# Substitutions in an antibody Fv against a bacterial repeat domain-containing protein

Target, a bacterial repeat domain-containing protein: MVLAALLVIVASAACDNGPMEAGERGHDESGEESNASLTKTDVFDQTRGGARLILRWNETEQAFVGTAENVTSGVIRRVRVEVHLSNGTELGPTTPTDLASGESMPVRLDARGQVFDRWSAHAEVG

Starting Fv: VH: EVQLVESGGGLVQPGGSLRLSCAASGFTFDDITISWVRQAPGKGLEWVASIDPVKGFTDYADSVKGRFTISADTSKNTAYLQMNSLRAEDTAVYYCARSNVNNLFFDLWGQGTLVTVSS VL: DIQMTQSPSSLSASVGDRVTITCRASQDILLWLAWYQQKPGKAPKLLIYSASRLQSGVPSRFSGSGSGTDFTLTISSLQPEDFATYYCQQSYSVPFTFGQGTKVEIK

A model of the two together, with the target as the first chain:
Amino acid sequence: MVLAALLVIVASAACDNGPMEAGERGHDESGEESNASLTKTDVFDQTRGGARLILRWNETEQAFVGTAENVTSGVIRRVRVEVHLSNGTELGPTTPTDLASGESMPVRLDARGQVFDRWSAHAEVG
Amino acid sequence: EVQLVESGGGLVQPGGSLRLSCAASGFTFDDITISWVRQAPGKGLEWVASIDPVKGFTDYADSVKGRFTISADTSKNTAYLQMNSLRAEDTAVYYCARSNVNNLFFDLWGQGTLVTVSS
Amino acid sequence: DIQMTQSPSSLSASVGDRVTITCRASQDILLWLAWYQQKPGKAPKLLIYSASRLQSGVPSRFSGSGSGTDFTLTISSLQPEDFATYYCQQSYSVPFTFGQGTKVEIK
């Protein structure tokens, strides 16, 4: 298991991740804004909730394509991925999928018809 | 029982047209893609076209672009393949298949319908 | 277009044998690889998806491995019902392409 992804470092500590509320906080969009500066040539590579998401824009497919890996020693349930576009659109979530320890899954979010120049992504669990 | 059933195959002359149907039962068209995959006699599998029935996105193999049109009617739980300007090399068993929009692997297939293009 | 090359194109094996089929993609497809089984006169049946995940209802003697460009389907102990043609398929990018198939026959 390689921990080279640098990383949502304190995803656990600060988050409230809040995304959904799950506890967390009403200010979660601010964190998304700080990460929303990826260009179409950048690669997203961060771990959240034990799921390492590597994702990039595929110009030919007009989609974000990549993988999610469980880098923990236990099962992660209901891993799903969302992408936020600079035009205000949110793509996803992908179909929730359980990942056994060390297991990976492919990720795809279709963005055909969207006009944007920046994006961000995150994995949700549970 | 979850299934796909193709219909509409038959014998047609070169340059002719044919419309295939793919009727789904046991599931709805949410979050799935319907594809047509064909197999010429004694040959391997060839992807032909795909549609996301809800969002309307379509994709075609180069060999059929401009001649074939995939469509779907979610209220009838049915997908269609309109085949125009048919050629001898279009002769095949045509399968419809289902995949998830996020995991593009065909987890459900129909039994196939034979299209023969011959003079 | 991404070409998928299977090896071997055919093989003969006995019940109980370990069978290995390989599939090579002409470019990196990450984990977007599936394996299908097809018997004469029947539609293909999904065995393995996402390179290594076993489809529901498929016997555990089937397994898949690999990522990137090199993938393997393994049948740990061949059974009489496993004599069929096997196809790999990539769904990384359009056109979604299949390997040419591997026919597994009884020796």

The site centres on a target strand running from Glu103 to Asp110, flanked by Val65 to Thr67, helical Glu61, and loop residues including Thr94, Thr95, Asp98 and Arg112. Binder residues are marked heavy or light, numbered sequentially along each chain; unmarked residues are the target's.

All structures and outcomes here are computed, not measured. Each variant is compared with the baseline, the best design so far.

## Heavy Phe57 to Trp, light Arg53 to Lys

Problem: What follows from a larger ring in CDR-H2 and a shorter cation in CDR-L2?

Solution: The variant ranks far lower, with no reliable pose. In the baseline, heavy Phe57 rests against Asp110 and Arg112, while light Arg53 bonds to the Asp98 backbone and forms a salt bridge with Glu103. Lysine keeps the charge but may not bridge both partners.

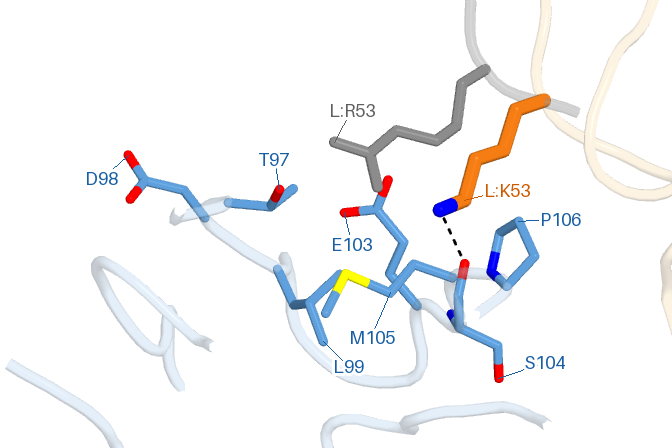
Light Arg53 to Lys near Asp98 and Glu103, with the old side chain gray, the new orange and target residues blue. Only one of the repeated predictions is pictured each time, with dashes for its possible hydrogen bonds; a bond that most other predictions lack is treated as absent in the text.

## Light Leu31 to Ala, light Arg53 to Tyr

Problem: How does trimming CDR-L1 combine with a ring in CDR-L2?

Solution: The modelled interface deteriorates sharply, and the pose becomes uncertain. Light Leu31 covers Thr67 and Ser104 to Pro106, probably too much surface for alanine, and tyrosine has no charge to offer Glu103. Either loss could be responsible.

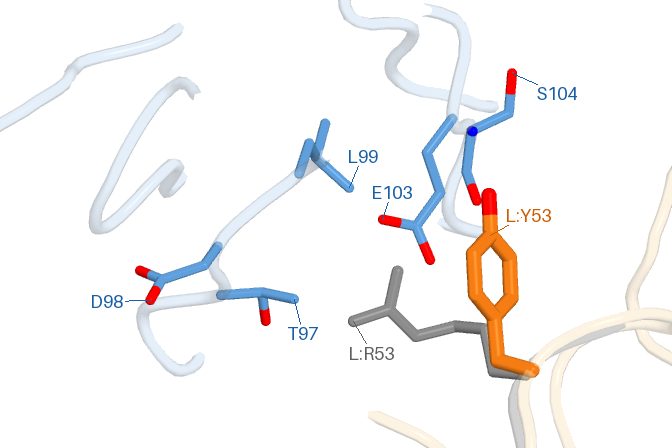
Light Arg53 to Tyr, overlaid on the earlier pose near Asp98 and Glu103.

## Heavy Thr33 to Glu, light Trp32 to Phe

Problem: What do an acid in CDR-H1 and a smaller ring in CDR-L1 do?

Solution: The modelled interface improves greatly, and this becomes the baseline. Heavy Glu33 grazes Arg112, where threonine had no stable contact. Light Phe32 keeps tryptophan's packing against Val65, Pro106 and Arg108 but loses Val107, and heavy Phe105 leaves Pro106. Charge attraction or a better ring fit may help, though the contacts hardly explain so large a gain.

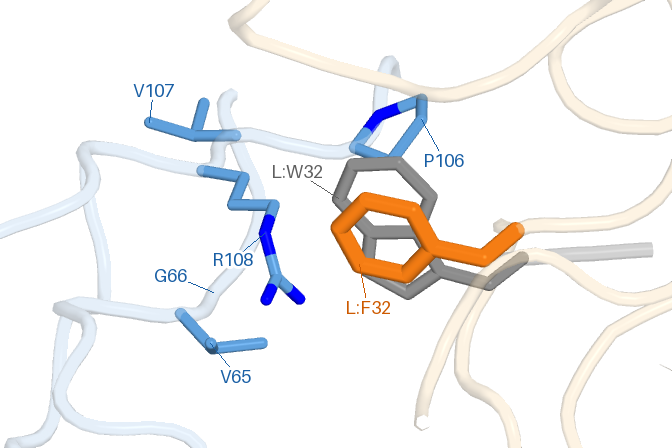
Light Trp32 to Phe beside Val65, Pro106 and Arg108.

## Heavy Asn102 to Met, light Leu31 to Phe

Problem: How do greasier side chains in CDR-H3 and CDR-L1 fare?

Solution: They rank far lower and yield no dependable pose. Heavy Asn102 lies against Thr94 and hydrogen-bonds to the Arg108 backbone, which methionine's side chain is ill-equipped to do. A ring at light 31 might also disturb leucine's fit around Pro106.

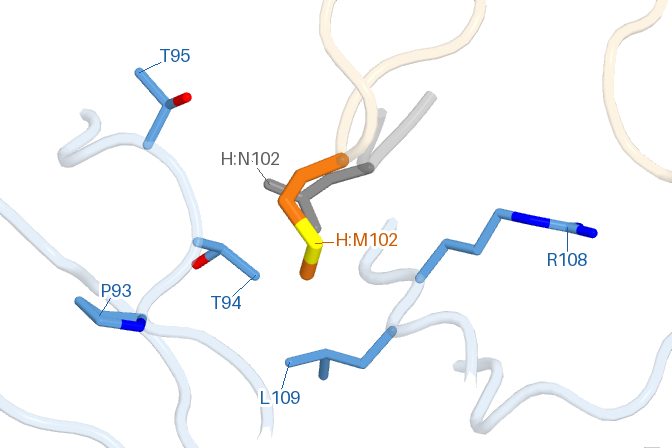
Heavy Asn102 to Met, overlaid on the earlier pose near Thr94, Thr95 and Arg108.

## Heavy Phe57 to Val, light Arg53 to Tyr

Problem: What if a ring leaves CDR-H2 and another enters CDR-L2?

Solution: The ranking drops steeply, without a trustworthy pose. Valine offers Arg112 less surface than phenylalanine, and tyrosine again cannot supply the Glu103 salt bridge.

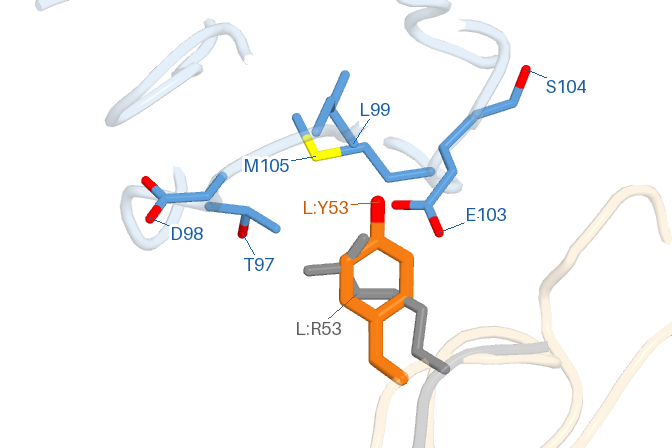
Light Arg53 to Tyr near Asp98, Leu99 and Glu103.

## Heavy Asp31 to Asn, light Phe96 to Leu

Problem: What comes of neutralizing an acid in CDR-H1 and removing a ring from CDR-L3?

Solution: The variant ranks higher and is the new baseline. Neither position touches the target consistently, before or after. However, heavy Asn102 gains a backbone-to-backbone bond with Arg108, heavy Leu104 gains packing against Arg108, and heavy Phe105 returns to Pro106. The pair may act indirectly by helping CDR-H3 settle.

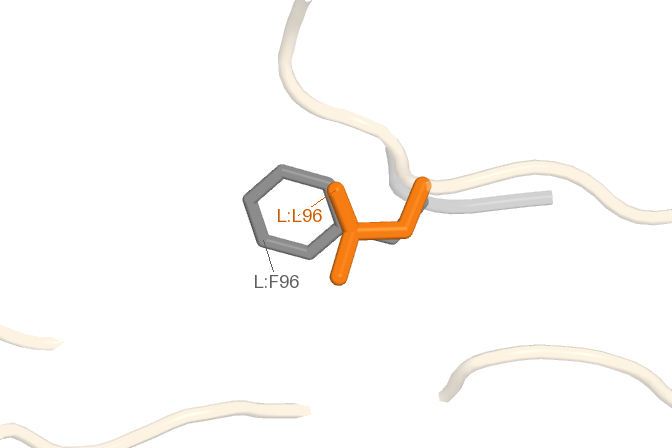
Light Phe96 to Leu, with no target residue close enough to draw.

## Light Leu30 to Lys, light Ser93 to Thr

Problem: What is the effect of a charge in CDR-L1 and an extra methyl in CDR-L3?

Solution: The modelled interface deteriorates severely, leaving the pose unresolved. Light Leu30 lies over Gly66 and Thr67, an uncharged patch that may suit lysine poorly. The other substitution is milder, at a position touching Glu61.

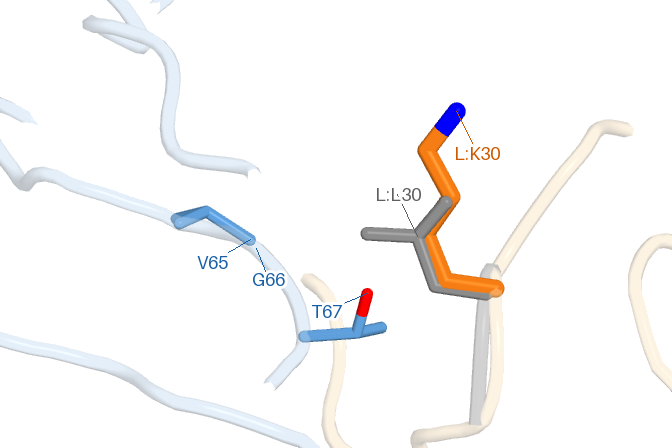
Light Leu30 to Lys, overlaid on the earlier pose near Gly66 and Thr67.

## Heavy Asp59 to Glu, light Tyr92 to Arg

Problem: How does a longer acid in CDR-H2 pair with a cation in CDR-L3?

Solution: This pair ranks lower. Heavy Glu59 only brushes Arg112, whose salt bridge passes from heavy Asp59 to heavy Glu33. Light Arg92 keeps the Val65 contact and gains a backbone bond to Arg108, but brings like charges together there. Heavy Asp52 likewise nears Asp110, and CDR-H3 loses contacts with Thr94 and Thr95.

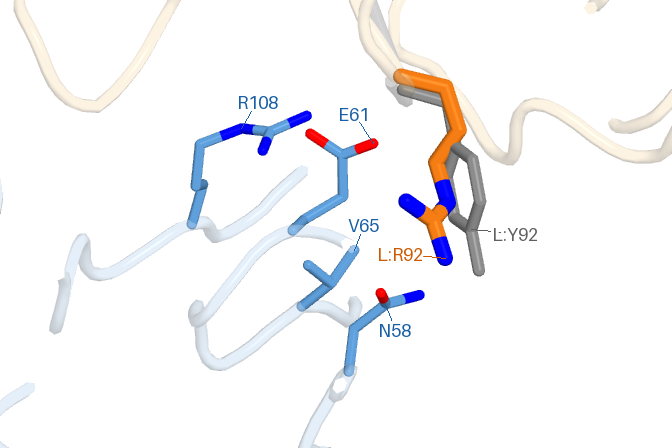
Light Tyr92 to Arg beside Val65 and Arg108.

## Heavy Leu104 to Pro, light Phe32 to Asp

Problem: What happens with proline in CDR-H3 and an acid in CDR-L1?

Solution: The variant ranks much lower. Heavy Pro104 scarcely reaches Arg108, which leucine packed against. Light Asp32 only skims Val65 and Pro106, whereas the ring covered these, Val107 and Arg108. New contacts elsewhere, including a heavy Glu33 salt bridge to Arg112, apparently cannot offset the lost nonpolar packing.

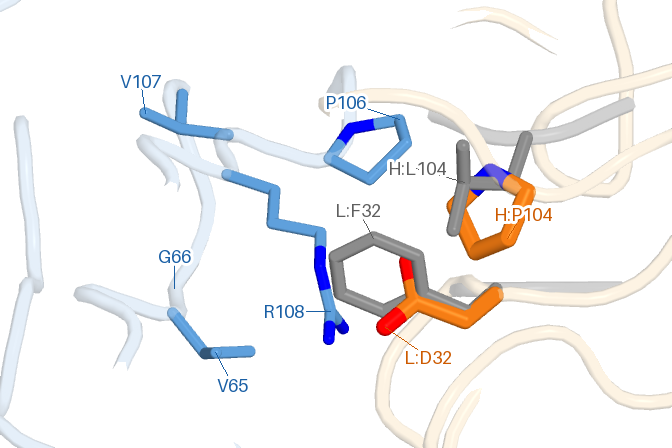
Light Phe32 to Asp and heavy Leu104 to Pro around Val65, Pro106 and Arg108.

## Light Ser93 to Thr, light Val94 to Asn

Problem: How do two neighbouring CDR-L3 substitutions compare with the baseline?

Solution: The ranking is essentially unchanged, and the baseline stays. Light Thr93 adds a hydrogen bond to Glu61, while light 94 keeps its Glu61 bond, which uses the binder's backbone. Threonine's tolerance here points to light Lys30 as the earlier difficulty.

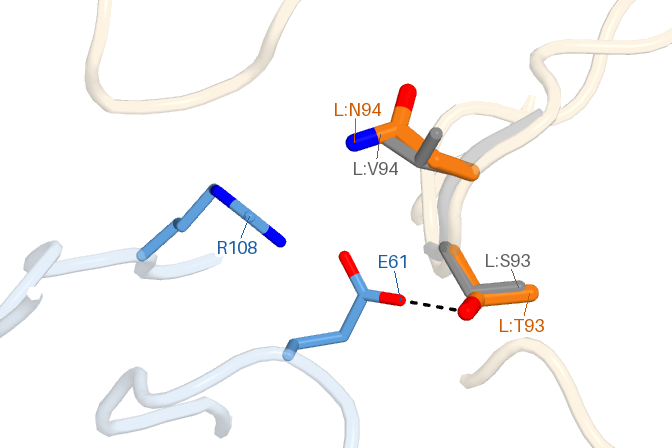
Light Ser93 to Thr and Val94 to Asn beside Glu61.

## Heavy Asn102 to Thr, light Ser50 to Ala

Problem: What do smaller side chains in CDR-H3 and CDR-L2 bring?

Solution: The modelled interface deteriorates. Heavy Thr102 still touches Thr94 but loses asparagine's bonds to the Thr95 and Arg108 backbones, and heavy Phe105 leaves Pro106. Light Ala50 meets Pro106 as serine did, so the missing bonds are the likelier cause.

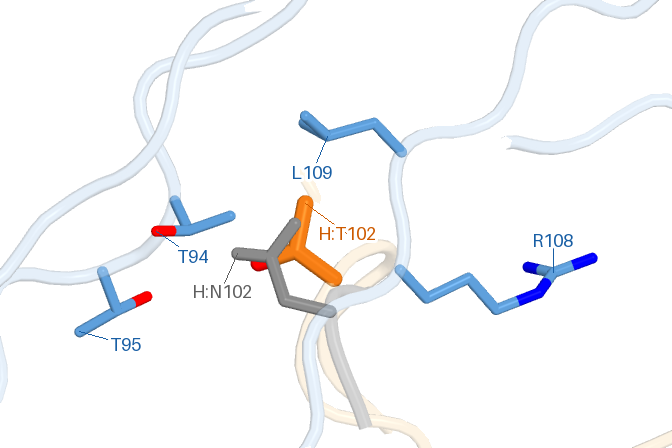
Heavy Asn102 to Thr among Thr94, Thr95 and Arg108.

## Heavy Phe57 to Trp, light Leu31 to Tyr

Problem: How do bulkier aromatics in CDR-H2 and CDR-L1 perform?

Solution: They rank about level with the baseline, which is kept. Heavy Trp57 retains Asp110 and Arg112; light Tyr31 retains Thr67, Ser104 and Pro106 but loses Met105. Both positions seem to accept large rings, casting suspicion on light Lys53 and heavy Met102 in earlier variants, although those had different baselines.

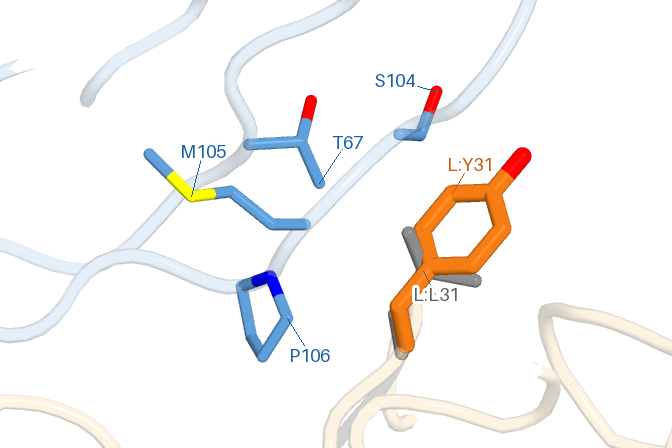
Light Leu31 to Tyr against Thr67, Ser104 and Pro106.

## Heavy Phe57 to Pro, light Phe32 to Met

Problem: What results from replacing aromatics in CDR-H2 and CDR-L1?

Solution: The ranking falls a long way, and no convincing pose emerges. Proline probably cannot cover Asp110 and Arg112, and flexible methionine may fit less well than a flat ring between Val65 and Pro106. Their effects cannot be separated.

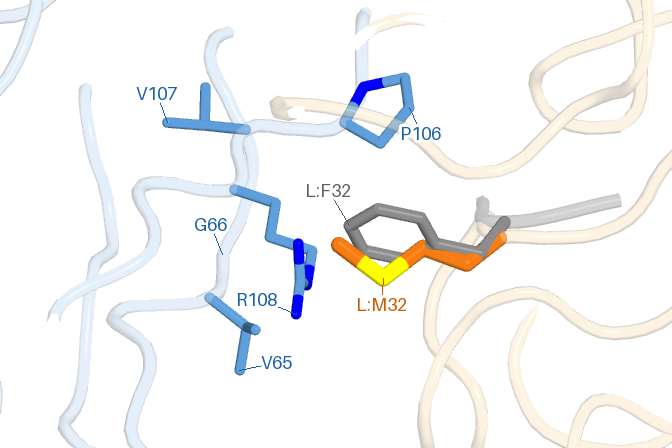
Light Phe32 to Met near Val65, Pro106 and Arg108.

## Heavy Phe57 to Tyr, light Val94 to Ile

Problem: What difference do a hydroxyl in CDR-H2 and an extra carbon in CDR-L3 make?

Solution: The modelled interface holds steady, so the baseline stands. Heavy Tyr57 keeps the ring's packing and adds a bond to the Arg112 backbone, without evident benefit. Light Ile94 preserves the backbone bond to Glu61.

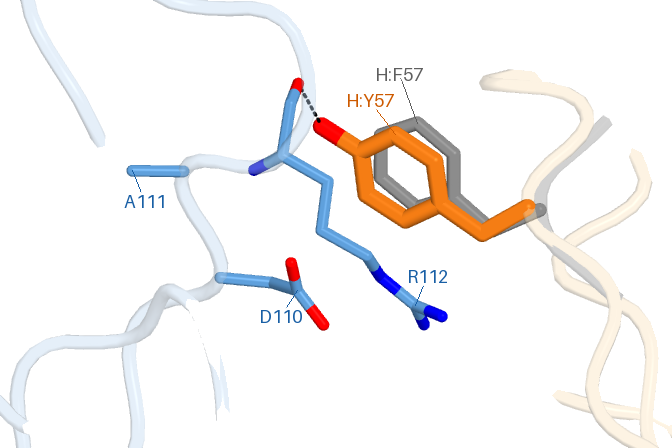
Heavy Phe57 to Tyr beside Asp110 and Arg112.

## Light Arg53 to Gly, light Tyr92 to Arg

Problem: What if CDR-L2 gives up an arginine and CDR-L3 gains one?

Solution: The variant ranks far lower. Light Gly53 loses both Asp98 and Glu103. Light Arg92 again touches Val65 and bonds to Arg108 through its backbone, while heavy Leu104 loses its Arg108 packing. The drop exceeds that of the other light Arg92 variant, suggesting that light Arg53 matters.

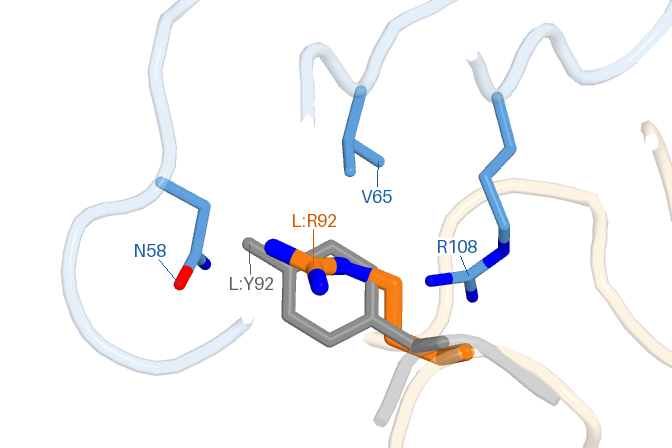
Light Tyr92 to Arg near Asn58, Val65 and Arg108.

## Light Leu30 to Asn, light Ser91 to Thr

Problem: How does an amide in CDR-L1 combine with a branched residue in CDR-L3?

Solution: The modelled interface deteriorates, and the pose shifts. Light Asn30 merely grazes Thr67, where leucine covered Gly66 and Thr67; light 91 stays marginal to Arg108. CDR-H3 loses contacts with Thr94 and Thr95. Leucine's packing may help hold the orientation.

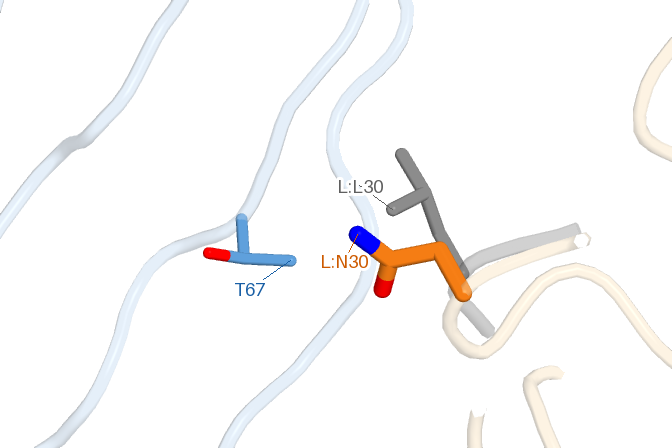
Light Leu30 to Asn near Thr67, with the old binder overlaid on the new pose.

## Heavy Asp59 to Glu, light Phe32 to Ile

Problem: What do a longer acid in CDR-H2 and a branched hydrophobe in CDR-L1 do?

Solution: They rank much lower, with no reliable pose. Glutamate may again miss aspartate's salt bridge to Arg112, and isoleucine may not reproduce the ring's spread across Val65 and Pro106 to Arg108.

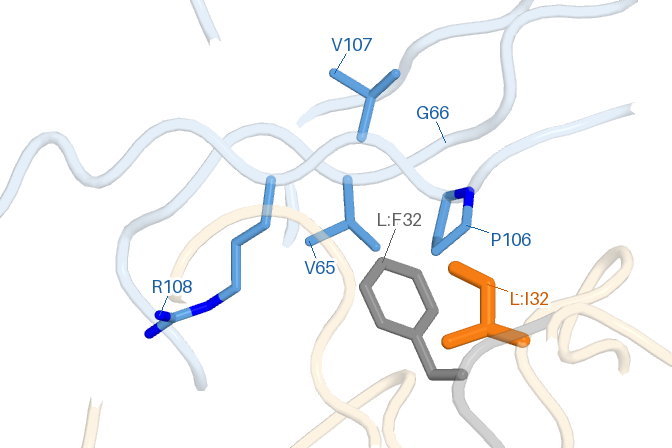
Light Phe32 to Ile near Val65, Pro106 and Arg108.

## The best design and what the target wants

The best design carries heavy Asp31 to Asn, heavy Thr33 to Glu, light Trp32 to Phe and light Phe96 to Leu. It ranks far above the start, with a confidently predicted interface.

Final Fv: VH: EVQLVESGGGLVQPGGSLRLSCAASGFTFDNIEISWVRQAPGKGLEWVASIDPVKGFTDYADSVKGRFTISADTSKNTAYLQMNSLRAEDTAVYYCARSNVNNLFFDLWGQGTLVTVSS VL: DIQMTQSPSSLSASVGDRVTITCRASQDILLFLAWYQQKPGKAPKLLIYSASRLQSGVPSRFSGSGSGTDFTLTISSLQPEDFATYYCQQSYSVPLTFGQGTKVEIK

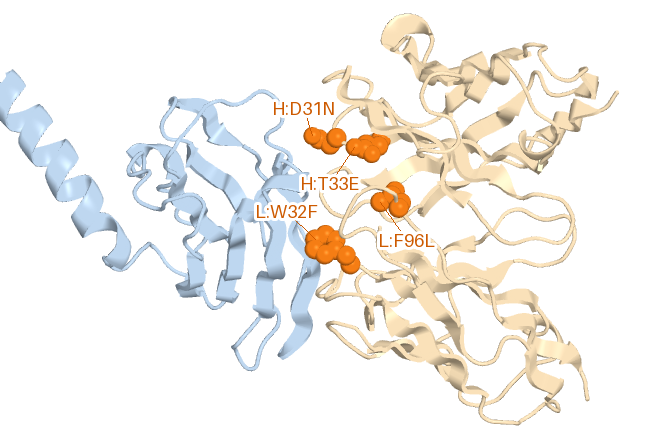
The final complex, target pale blue and binder pale orange, with substituted side chains as orange spheres.

Because substitutions came in pairs, individual preferences are inferences. The predictions favor nonpolar cover around Val65, Thr67 and Pro106: phenylalanine at light 32, leucine at light 30, and leucine or tyrosine at light 31. Beside this, heavy Leu104 and Phe105 meet Arg108 and Pro106.

They also favor precise polar partners: light Arg53 for Asp98 and Glu103, heavy Asn102 for the Thr95 and Arg108 backbones, and heavy Asp59 with an aromatic at heavy 57 for Arg112. Light 93 and 94 tolerate some variety.

The predictions disfavor losing the rings at light 32 or heavy 57, polar residues at light 30, and a cation beside Arg108. Keeping a charge or adding a hydrogen bond does not by itself promise better predicted binding.